Engineer: The target is a 4Fe-4S dicluster domain-containing protein from Candidatus Verstraetearchaeota, possibly just one domain of it, and the binder is a 64-residue minibinder.

Target: MMSYIVAPQKKLKEPIPVPGTKEKVTDLVIIHDQTKCTGCGQCMIGCAYKHFRTFDRRFGLLYVYEDPINKGRYVNANCSHCVFPMCLASCPKEAIYKDEKGIVRISPLLCVGCGTCNQACPIGIPRLDEERKVYVKCDFCDGEWPMCVQMCSSNALRLLPRKEAFEYVKKLRGGK

Starting binder: QDELFRELTIVSKKYLAGEISFKEYLRRMRAIKRKMEKKYSAEEAKIAVEEHQIIVDNYFQYLQ

Predicted starting complex, target first:
Amino acid sequence: MMSYIVAPQKKLKEPIPVPGTKEKVTDLVIIHDQTKCTGCGQCMIGCAYKHFRTFDRRFGLLYVYEDPINKGRYVNANCSHCVFPMCLASCPKEAIYKDEKGIVRISPLLCVGCGTCNQACPIGIPRLDEERKVYVKCDFCDGEWPMCVQMCSSNALRLLPRKEAFEYVKKLRGGK
Amino acid sequence: QDELFRELTIVSKKYLAGEISFKEYLRRMRAIKRKMEKKYSAEEAKIAVEEHQIIVDNYFQYLQ
């Protein structure tokens, strides 16, 4: 039985329906504040439902899991939709592209399931869709308000301009 | 994208795997940044290095 769907991504117009901001998708990044994360998993469940119509959090296109060293704390892997995406640069079939809104996408029609994009990504964001035998990744919810951010009741996931995001995570690290 | 961008990824992955310290990570990232400034531009080098640092810091805030 098909337990999830990888829908073709529609072309986005100007993607900035992020309320209260003029920033384009390419200027925004989702950051994770570990000091606020409870590990509830609602972000992954919301993402899984939006993209695959399942409540199985393993289908989410972001990954939150318990820190193996500091129990009760959670690490996060969200796609940054990089300005210089290594997943795109590494794809031998040119299945990965950046659309006009700056969203880094994988074409399921061109993907052959080799996994090079996962290996090229520092945090391994692209994952194999076992049923369809192609790689899938976060699509920034087509430039709308990200579902993972919406689901995060503790405000651990935040959508910020890249410049502000850099300063935020640097501050969490103690300013270094 | 080229060899310097691959080097950024390799260094970030080594840090994420615990193979190098955060101090060594920063040292290598600064060295790569200087090479990128010569080959590209100061702005491109800054963006590339900072996006890797955001990725790493999102992941490792509490592992140090």
């Amino acid at each position: 039985m098909m337990s999830y769907i990888v829908a073709p991504q529609k072309k986005l117009k100007e993607p900035i329906p992020v309320p209260g901001t003029k920033e384009k998708v390419t200027d925004l990044v989702i950051i994770h504040d570990q000091t606020k994360c409870t590990g509830c998993g609602q972000c992954m469940i919301g993402c899984a439902y939006k993209h695959f119509r399942t409540f199985d959090r393993r289908f989410g296109l972001l990954y939150v899991y318990e820190d193996p060293i500091n129990k009760g704390r959670y690490v996060n892997a969200n796609c940054s939709h990089c300005v210089f995406p290594m997943c795109l640069a590494s794809c031998p079939k040119e299945a990965i592209y950046k659309d006009e809104k700056g969203i880094v996408r994988i074409s399921p029609l061109l993907c052959v399931g080799c996994g090079t994009c996962n290996q090229a990504c520092p945090i391994g964001i692209p994952r194999l869709d076992e049923e369809r035998k192609v790689y899938v990744k976060c699509d920034f919810c087509d430039g709308e308000w990200p579902m993972c951010v919406q689901m995060c009741s503790s405000n651990a996931l935040r959508l910020l301009p890249r410049k502000e995001a850099f300063e935020y995570v640097k501050k969490l690290r103690g300013g270094k | 994208q080229d060899e310097l961008f691959r080097e950024l990824t390799i260094v970030s992955k080594k840090y994420l795997a615990g193979e190098i310290s955060f101090k060594e990570y920063l040292r290598r990232m600064r060295a790569i940044k200087r090479k990128m400034e010569k080959k590209y531009s100061a702005e491109e080098a800054k963006i590339a290095v900072e996006e890797h640092q955001i990725i790493v810091d999102n992941y490792f805030q509490y592992l140090q």

How does it sit?

Analyst: Every structure and binding outcome here is a computed prediction, not a measurement. The binder's third helix makes most of the contacts, running from target V83 and F84 past F166 to the strand holding I30 to H32. Its first helix lies against target F84 and P122, and its tail reaches target Q34.

Engineer: In that tail, binder Y62 rests on target Q34. Would Y62F bind better or worse?

Analyst: Neither; the prediction is about the same, so the start remains the running best. Phenylalanine still meets target Q34 and adds T35 and R73, suggesting the hydroxyl is dispensable.

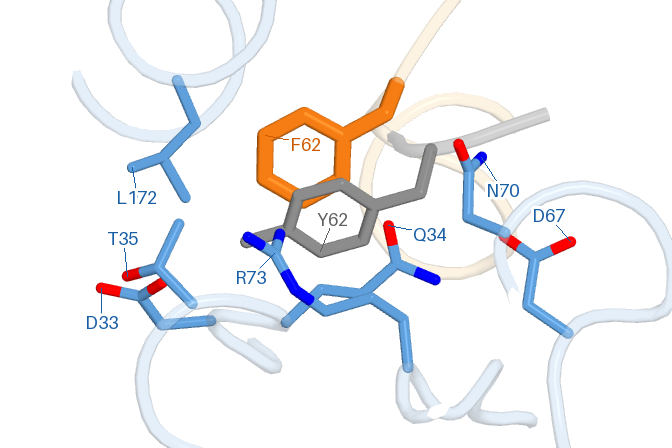
Y62F near target Q34, T35 and R73, with the old side chain gray, the new one orange and target residues blue. These views use one predicted model apiece and draw its polar contacts as dashes; the description keeps to bonds found in a majority of the models.

Engineer: Binder E50 touches target F166, F60 grazes target Q34, and Y59 sits against target Y65, V75 and N76, hydrogen-bonding to Y65. Which way would E50L+Y59F+F60Y move binding?

Analyst: Downward, in the model. L50 keeps target F166, F59 meets target Y65, A77 and I123 without the hydrogen bond, and Y60 finds no steady partner. Binder Q61's backbone also lets go of target Q34. No single mutation can be blamed.

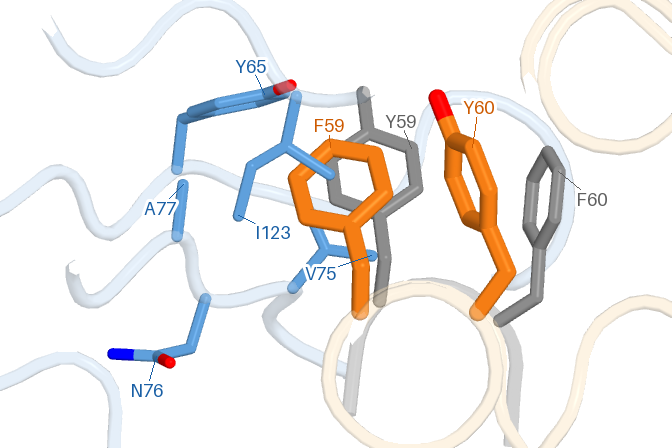
Y59F and F60Y, with target Y65, V75, N76, A77 and I123.

Engineer: Y59A removes that ring from target Y65, V75 and N76 altogether. Is binding diminished?

Analyst: No, it is predicted to be about undiminished. A59 makes a backbone-to-backbone hydrogen bond with target N76, which may compensate, while binder E51 loses its salt bridge to target R162. The running best stands.

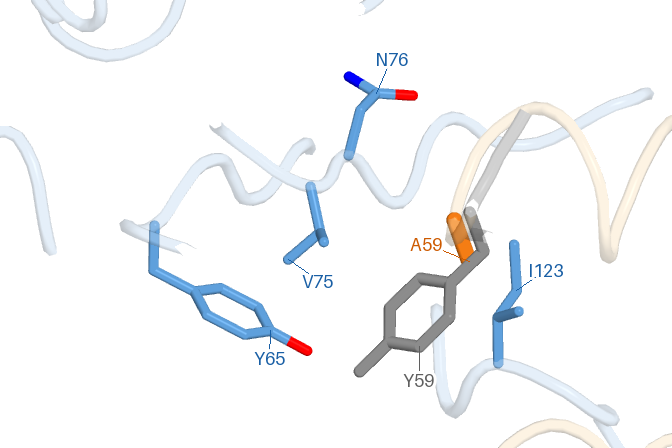
Y59A beside target Y65, V75 and N76.

Engineer: Binder F5, Q53 and I55 contact target F84, F166 and I123, respectively. Does F5Y+Q53Y+I55V help or hurt?

Analyst: It hurts predicted binding badly, and the binder can no longer be placed reliably. The mutations add a hydroxyl, enlarge a side chain and shrink another, all at hydrophobic contacts, so any could be responsible.

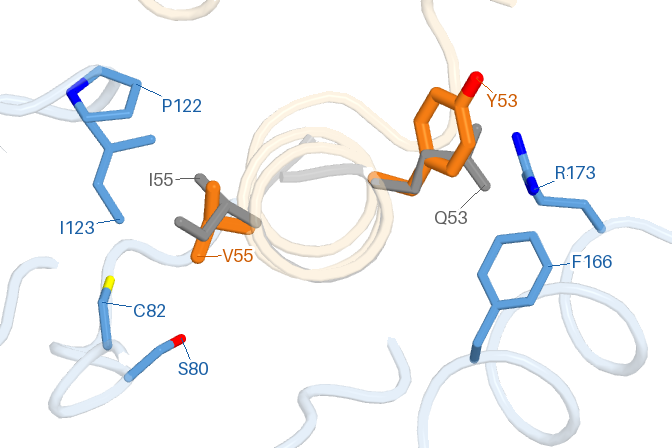
I55V and Q53Y, with target P122, I123 and F166.

Engineer: Suppose I55G alone takes away the side chain touching target I123. What happens?

Analyst: Binding would probably weaken sharply; no dependable pose emerges. Glycine offers no hydrophobic surface and tends to loosen helices, and either could explain it.

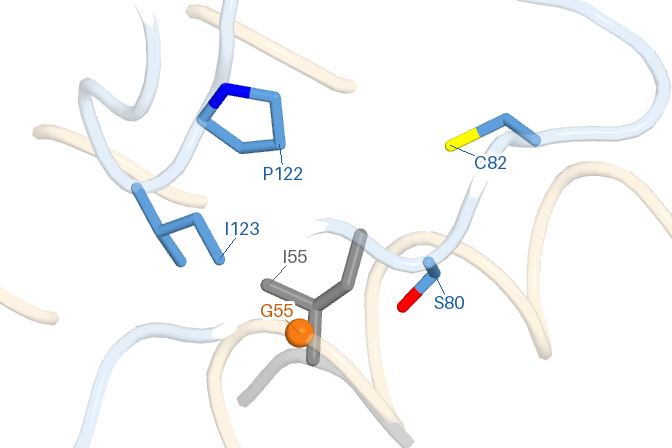
I55G near target S80, C82, P122 and I123.

Engineer: Binder F22 leans on target R173. Binder E51 touches target C82 and V83, hydrogen-bonds to the V83 and F84 backbone, and pairs with R162. Binder N58 touches target I31 and hydrogen-bonds to the I30 and H32 backbone. Would F22Q+E51V+N58S bind better or worse?

Analyst: Far worse, by prediction, with the placement uncertain. Valine cannot make glutamate's side-chain bonds, and serine has less reach than asparagine, but their effects are inseparable from that of F22Q.

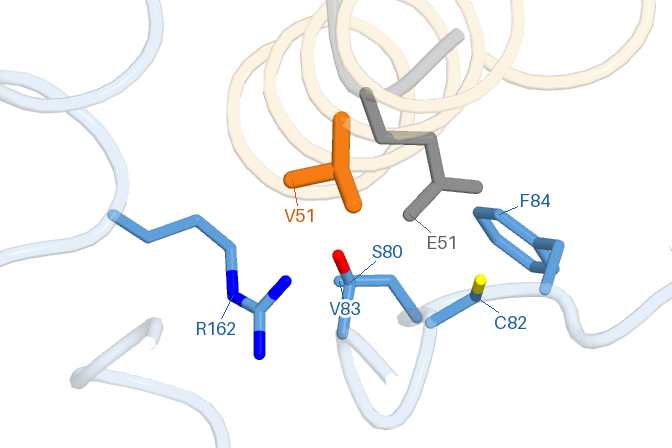
E51V beside target C82, V83, F84 and R162.

Engineer: Binder E44 lies against target F84, F22 against target R173, and F60 just brushes target Q34. Where would F22L+E44F+F60L take binding?

Analyst: Steeply downward in the prediction, leaving no trustworthy pose. A ring at 44 might crowd target F84, or the ring at 22 might be missed; this design cannot say.

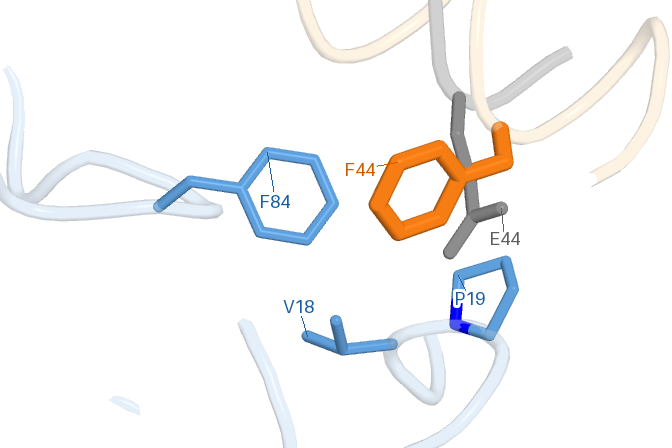
E44F with target V18, P19 and F84.

Engineer: Now E50L by itself, replacing the glutamate against target F166. Is binding diminished?

Analyst: Yes, greatly, in the model, which cannot settle on a placement. Leucine looks a natural partner for phenylalanine, yet it fares worse alone than alongside Y59F+F60Y. The contacts don't explain that.

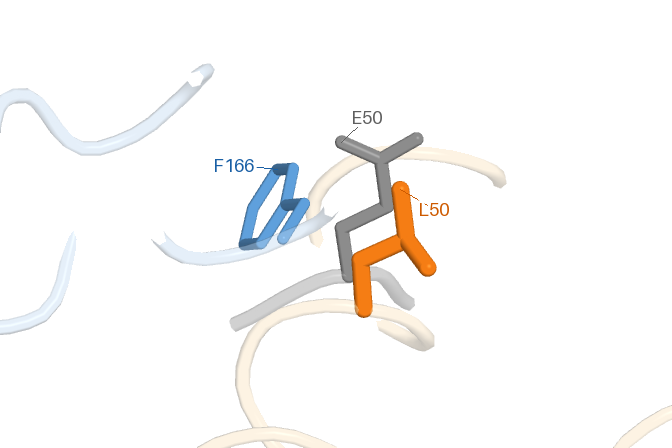
E50L next to target F166.

Engineer: Binder K13 lies along target P122 and hydrogen-bonds to the backbone of target Q119. Does K13Y help or hurt?

Analyst: It is predicted to hurt severely, with no convincing pose. Lysine's flexible chain can cover a proline while its amine reaches a backbone carbonyl; a rigid ring probably cannot do both.

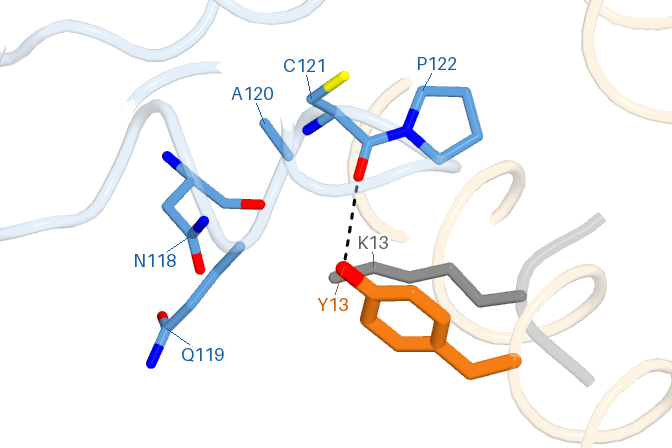
K13Y near target Q119, A120 and P122.

Engineer: Suppose E50V goes in at that contact with target F166. What happens?

Analyst: Binding would probably weaken. V50 still touches target F166 and binder T9 gains contact and a backbone hydrogen bond with target A120, but binder Q61's backbone releases target Q34. Since leucine also loses ground, glutamate's charge or polarity may matter here.

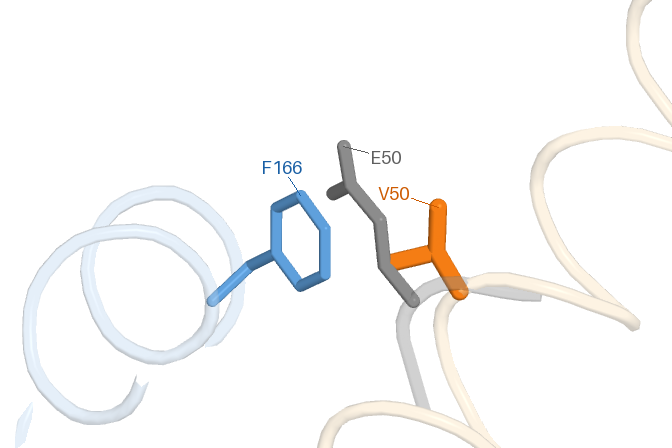
E50V next to target F166.

Engineer: Binder K13 holds target Q119 and P122, A48 sits against target F84, and E51 engages target C82 to F84 and R162. Would K13E+A48F+E51Y bind better or worse?

Analyst: Much worse, the prediction says, and the pose is unreliable. A reversed charge and two bulky rings arrive together, so crowding and lost hydrogen bonds are both plausible.

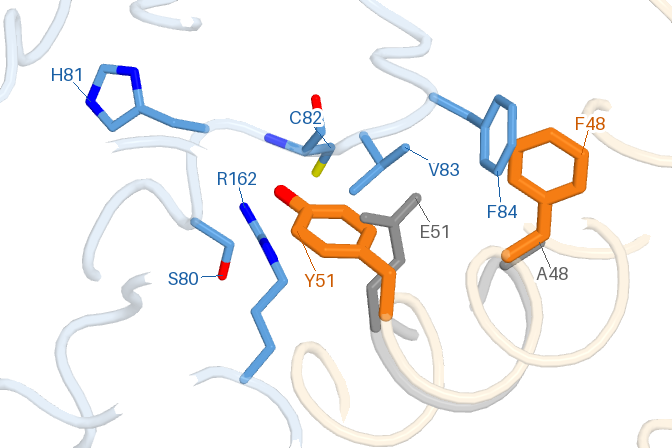
E51Y and A48F, laid onto the earlier design's pose, with target C82, V83, F84 and R162.

Engineer: In the tail, binder L63 only skims target I69. In what direction, if any, would L63R move binding?

Analyst: Upward, as modelled, making it the running best. R63 hydrogen-bonds to the backbone of target R173, and binder F60 gains contact with target D67. Those gains apparently outweigh having a positive charge near target R173 and K176.

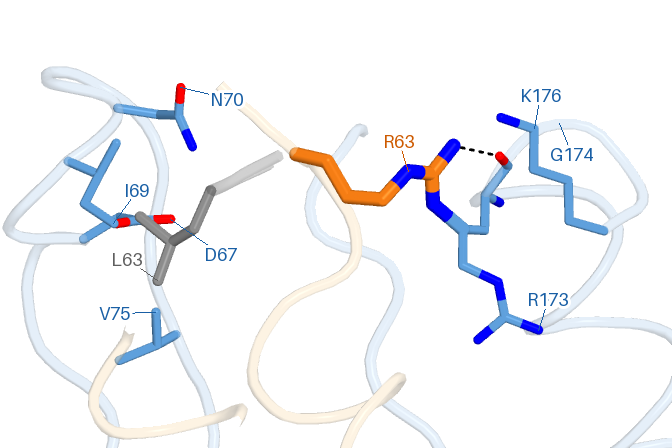
L63R among target D67, I69, R173 and K176.

Engineer: With that carried forward, binder R63 holds target R173, F60 touches target D67 and V75, and D2 has no steady partner. Is binding diminished in D2E+F60L+R63L?

Analyst: Yes, the predicted drop is large. L63 returns to target I69, neither E2 nor L60 makes lasting contact, and binder Q61's backbone bond to target Q34 goes. Undoing L63R probably contributes, though the other mutations may too.

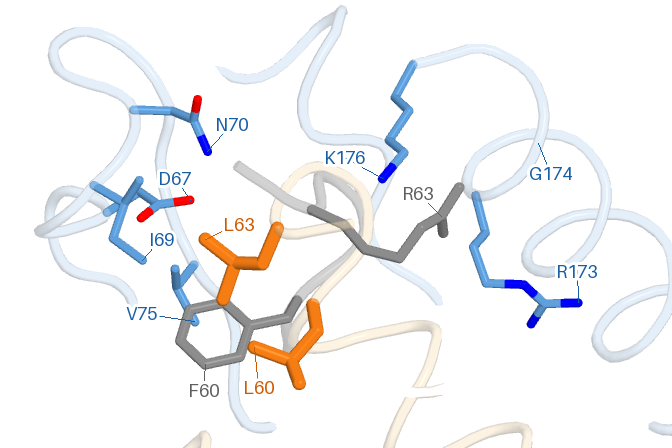
R63L and F60L, with target D67, I69, V75 and R173.

Engineer: Binder E51 bonds to the backbone of target V83 and F84 and pairs with R162. Does E51K help or hurt?

Analyst: It hurts heavily in the prediction, with no credible placement. Lysine's amine cannot accept hydrogen bonds from backbone amides and would face a positive arginine, so the site probably suits an acid.

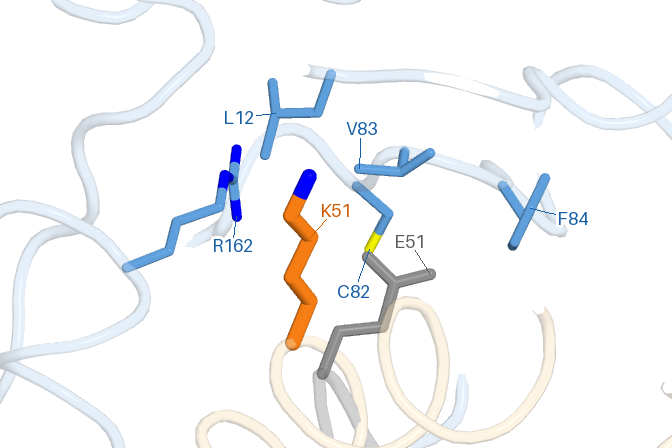
E51K beside target C82, V83, F84 and R162.

Engineer: Binder F22 now rests against target R173 and K176. Suppose F22Y is introduced?

Analyst: Binding would likely improve, so this becomes the running best. Y22 keeps target R173, and new hydrogen bonds join binder N58 to target N76, binder Y59's backbone to target Q34, and binder F60's backbone to target R173. Binder F60 leaves target D67, and binder Q61 loses its backbone bond to target Q34. The hydroxyl shows no bond to the target, so the benefit may be indirect.

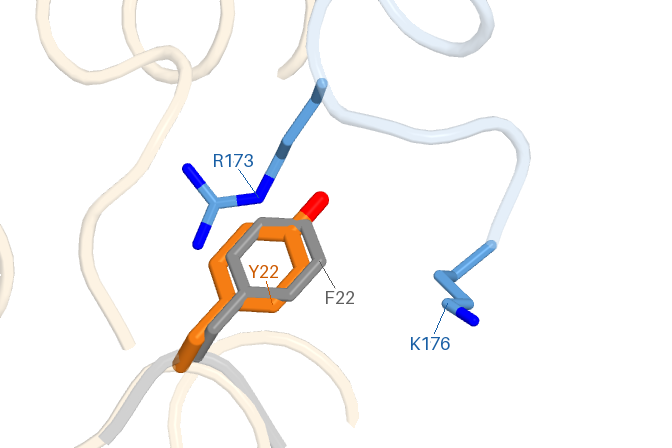
F22Y with target R173 and K176.

Engineer: Binder T9 contacts target A120 and P122, S12 scarcely reaches P122, and F60 touches target V75 while its backbone bonds to R173. Would T9V+S12D+F60L bind better or worse than the running best?

Analyst: Better, by prediction, and all three mutations carry forward. V9 meets target M86 and P122, D12 settles against P122, and L60 keeps the backbone bond, though binder D57 stops leaning on target R173. Fuller coverage of the M86 and P122 patch may help, but no mutation earns the credit alone.

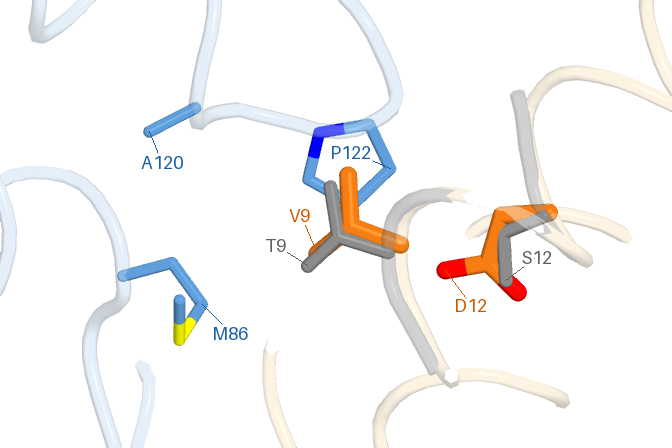
T9V and S12D, with target M86, A120 and P122.

Engineer: Binder Y62 now touches target Q34 and R73. Which way would Y62F move binding in this setting?

Analyst: Predicted binding stays roughly put, as does the running best. F62 adds target T35 and binder D57 regains target R173, but again either ring seems to serve.

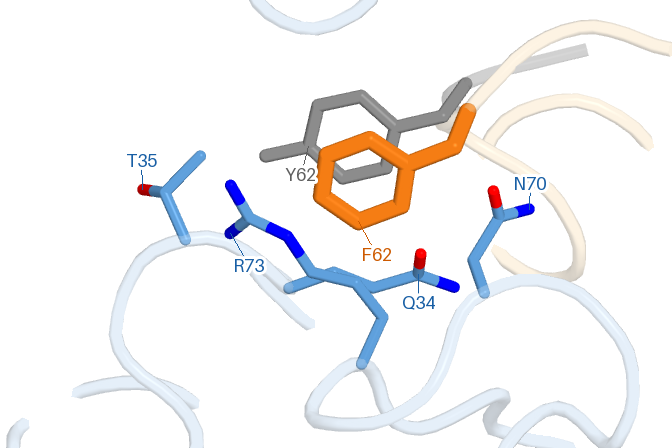
Y62F near target Q34, T35 and R73.

Engineer: Which design is best overall?

Analyst: The one carrying T9V+S12D+F22Y+F60L+L63R, predicted to bind far better than the start, with a confidently modelled interface.

Final binder: QDELFRELVIVDKKYLAGEISYKEYLRRMRAIKRKMEKKYSAEEAKIAVEEHQIIVDNYLQYRQ

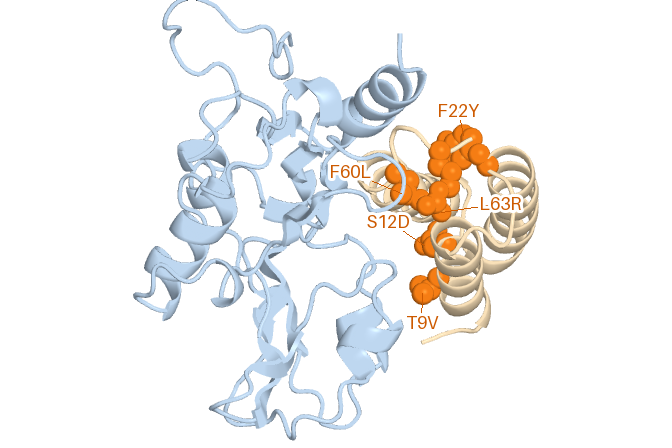
The final complex, target pale blue and binder pale orange, with side chains that differ from the start as orange spheres.

Engineer: So what does this target want?

Analyst: The predictions favor keeping the binder's third-helix core: glutamate at 51 for the backbone of target V83 and F84, isoleucine at 55 against target I123, and glutamate at 50 beside target F166. Binder N58 and Q61 supply hydrogen bonds to the target backbone around H32, though neither is tested alone.

On the binder's first helix, they favor lysine at 13 for target Q119 and P122, and V9 with D12 as part of a set including L60. Near target R173, they favor binder tyrosine at 22 and arginine at 63. Binder position 62 takes either tyrosine or phenylalanine, and 59 tolerates alanine in the starting design.

They argue against lysine at binder position 51, glycine at 55, tyrosine at 13, and leucine or valine at 50, however inviting the target's neighboring ring looks.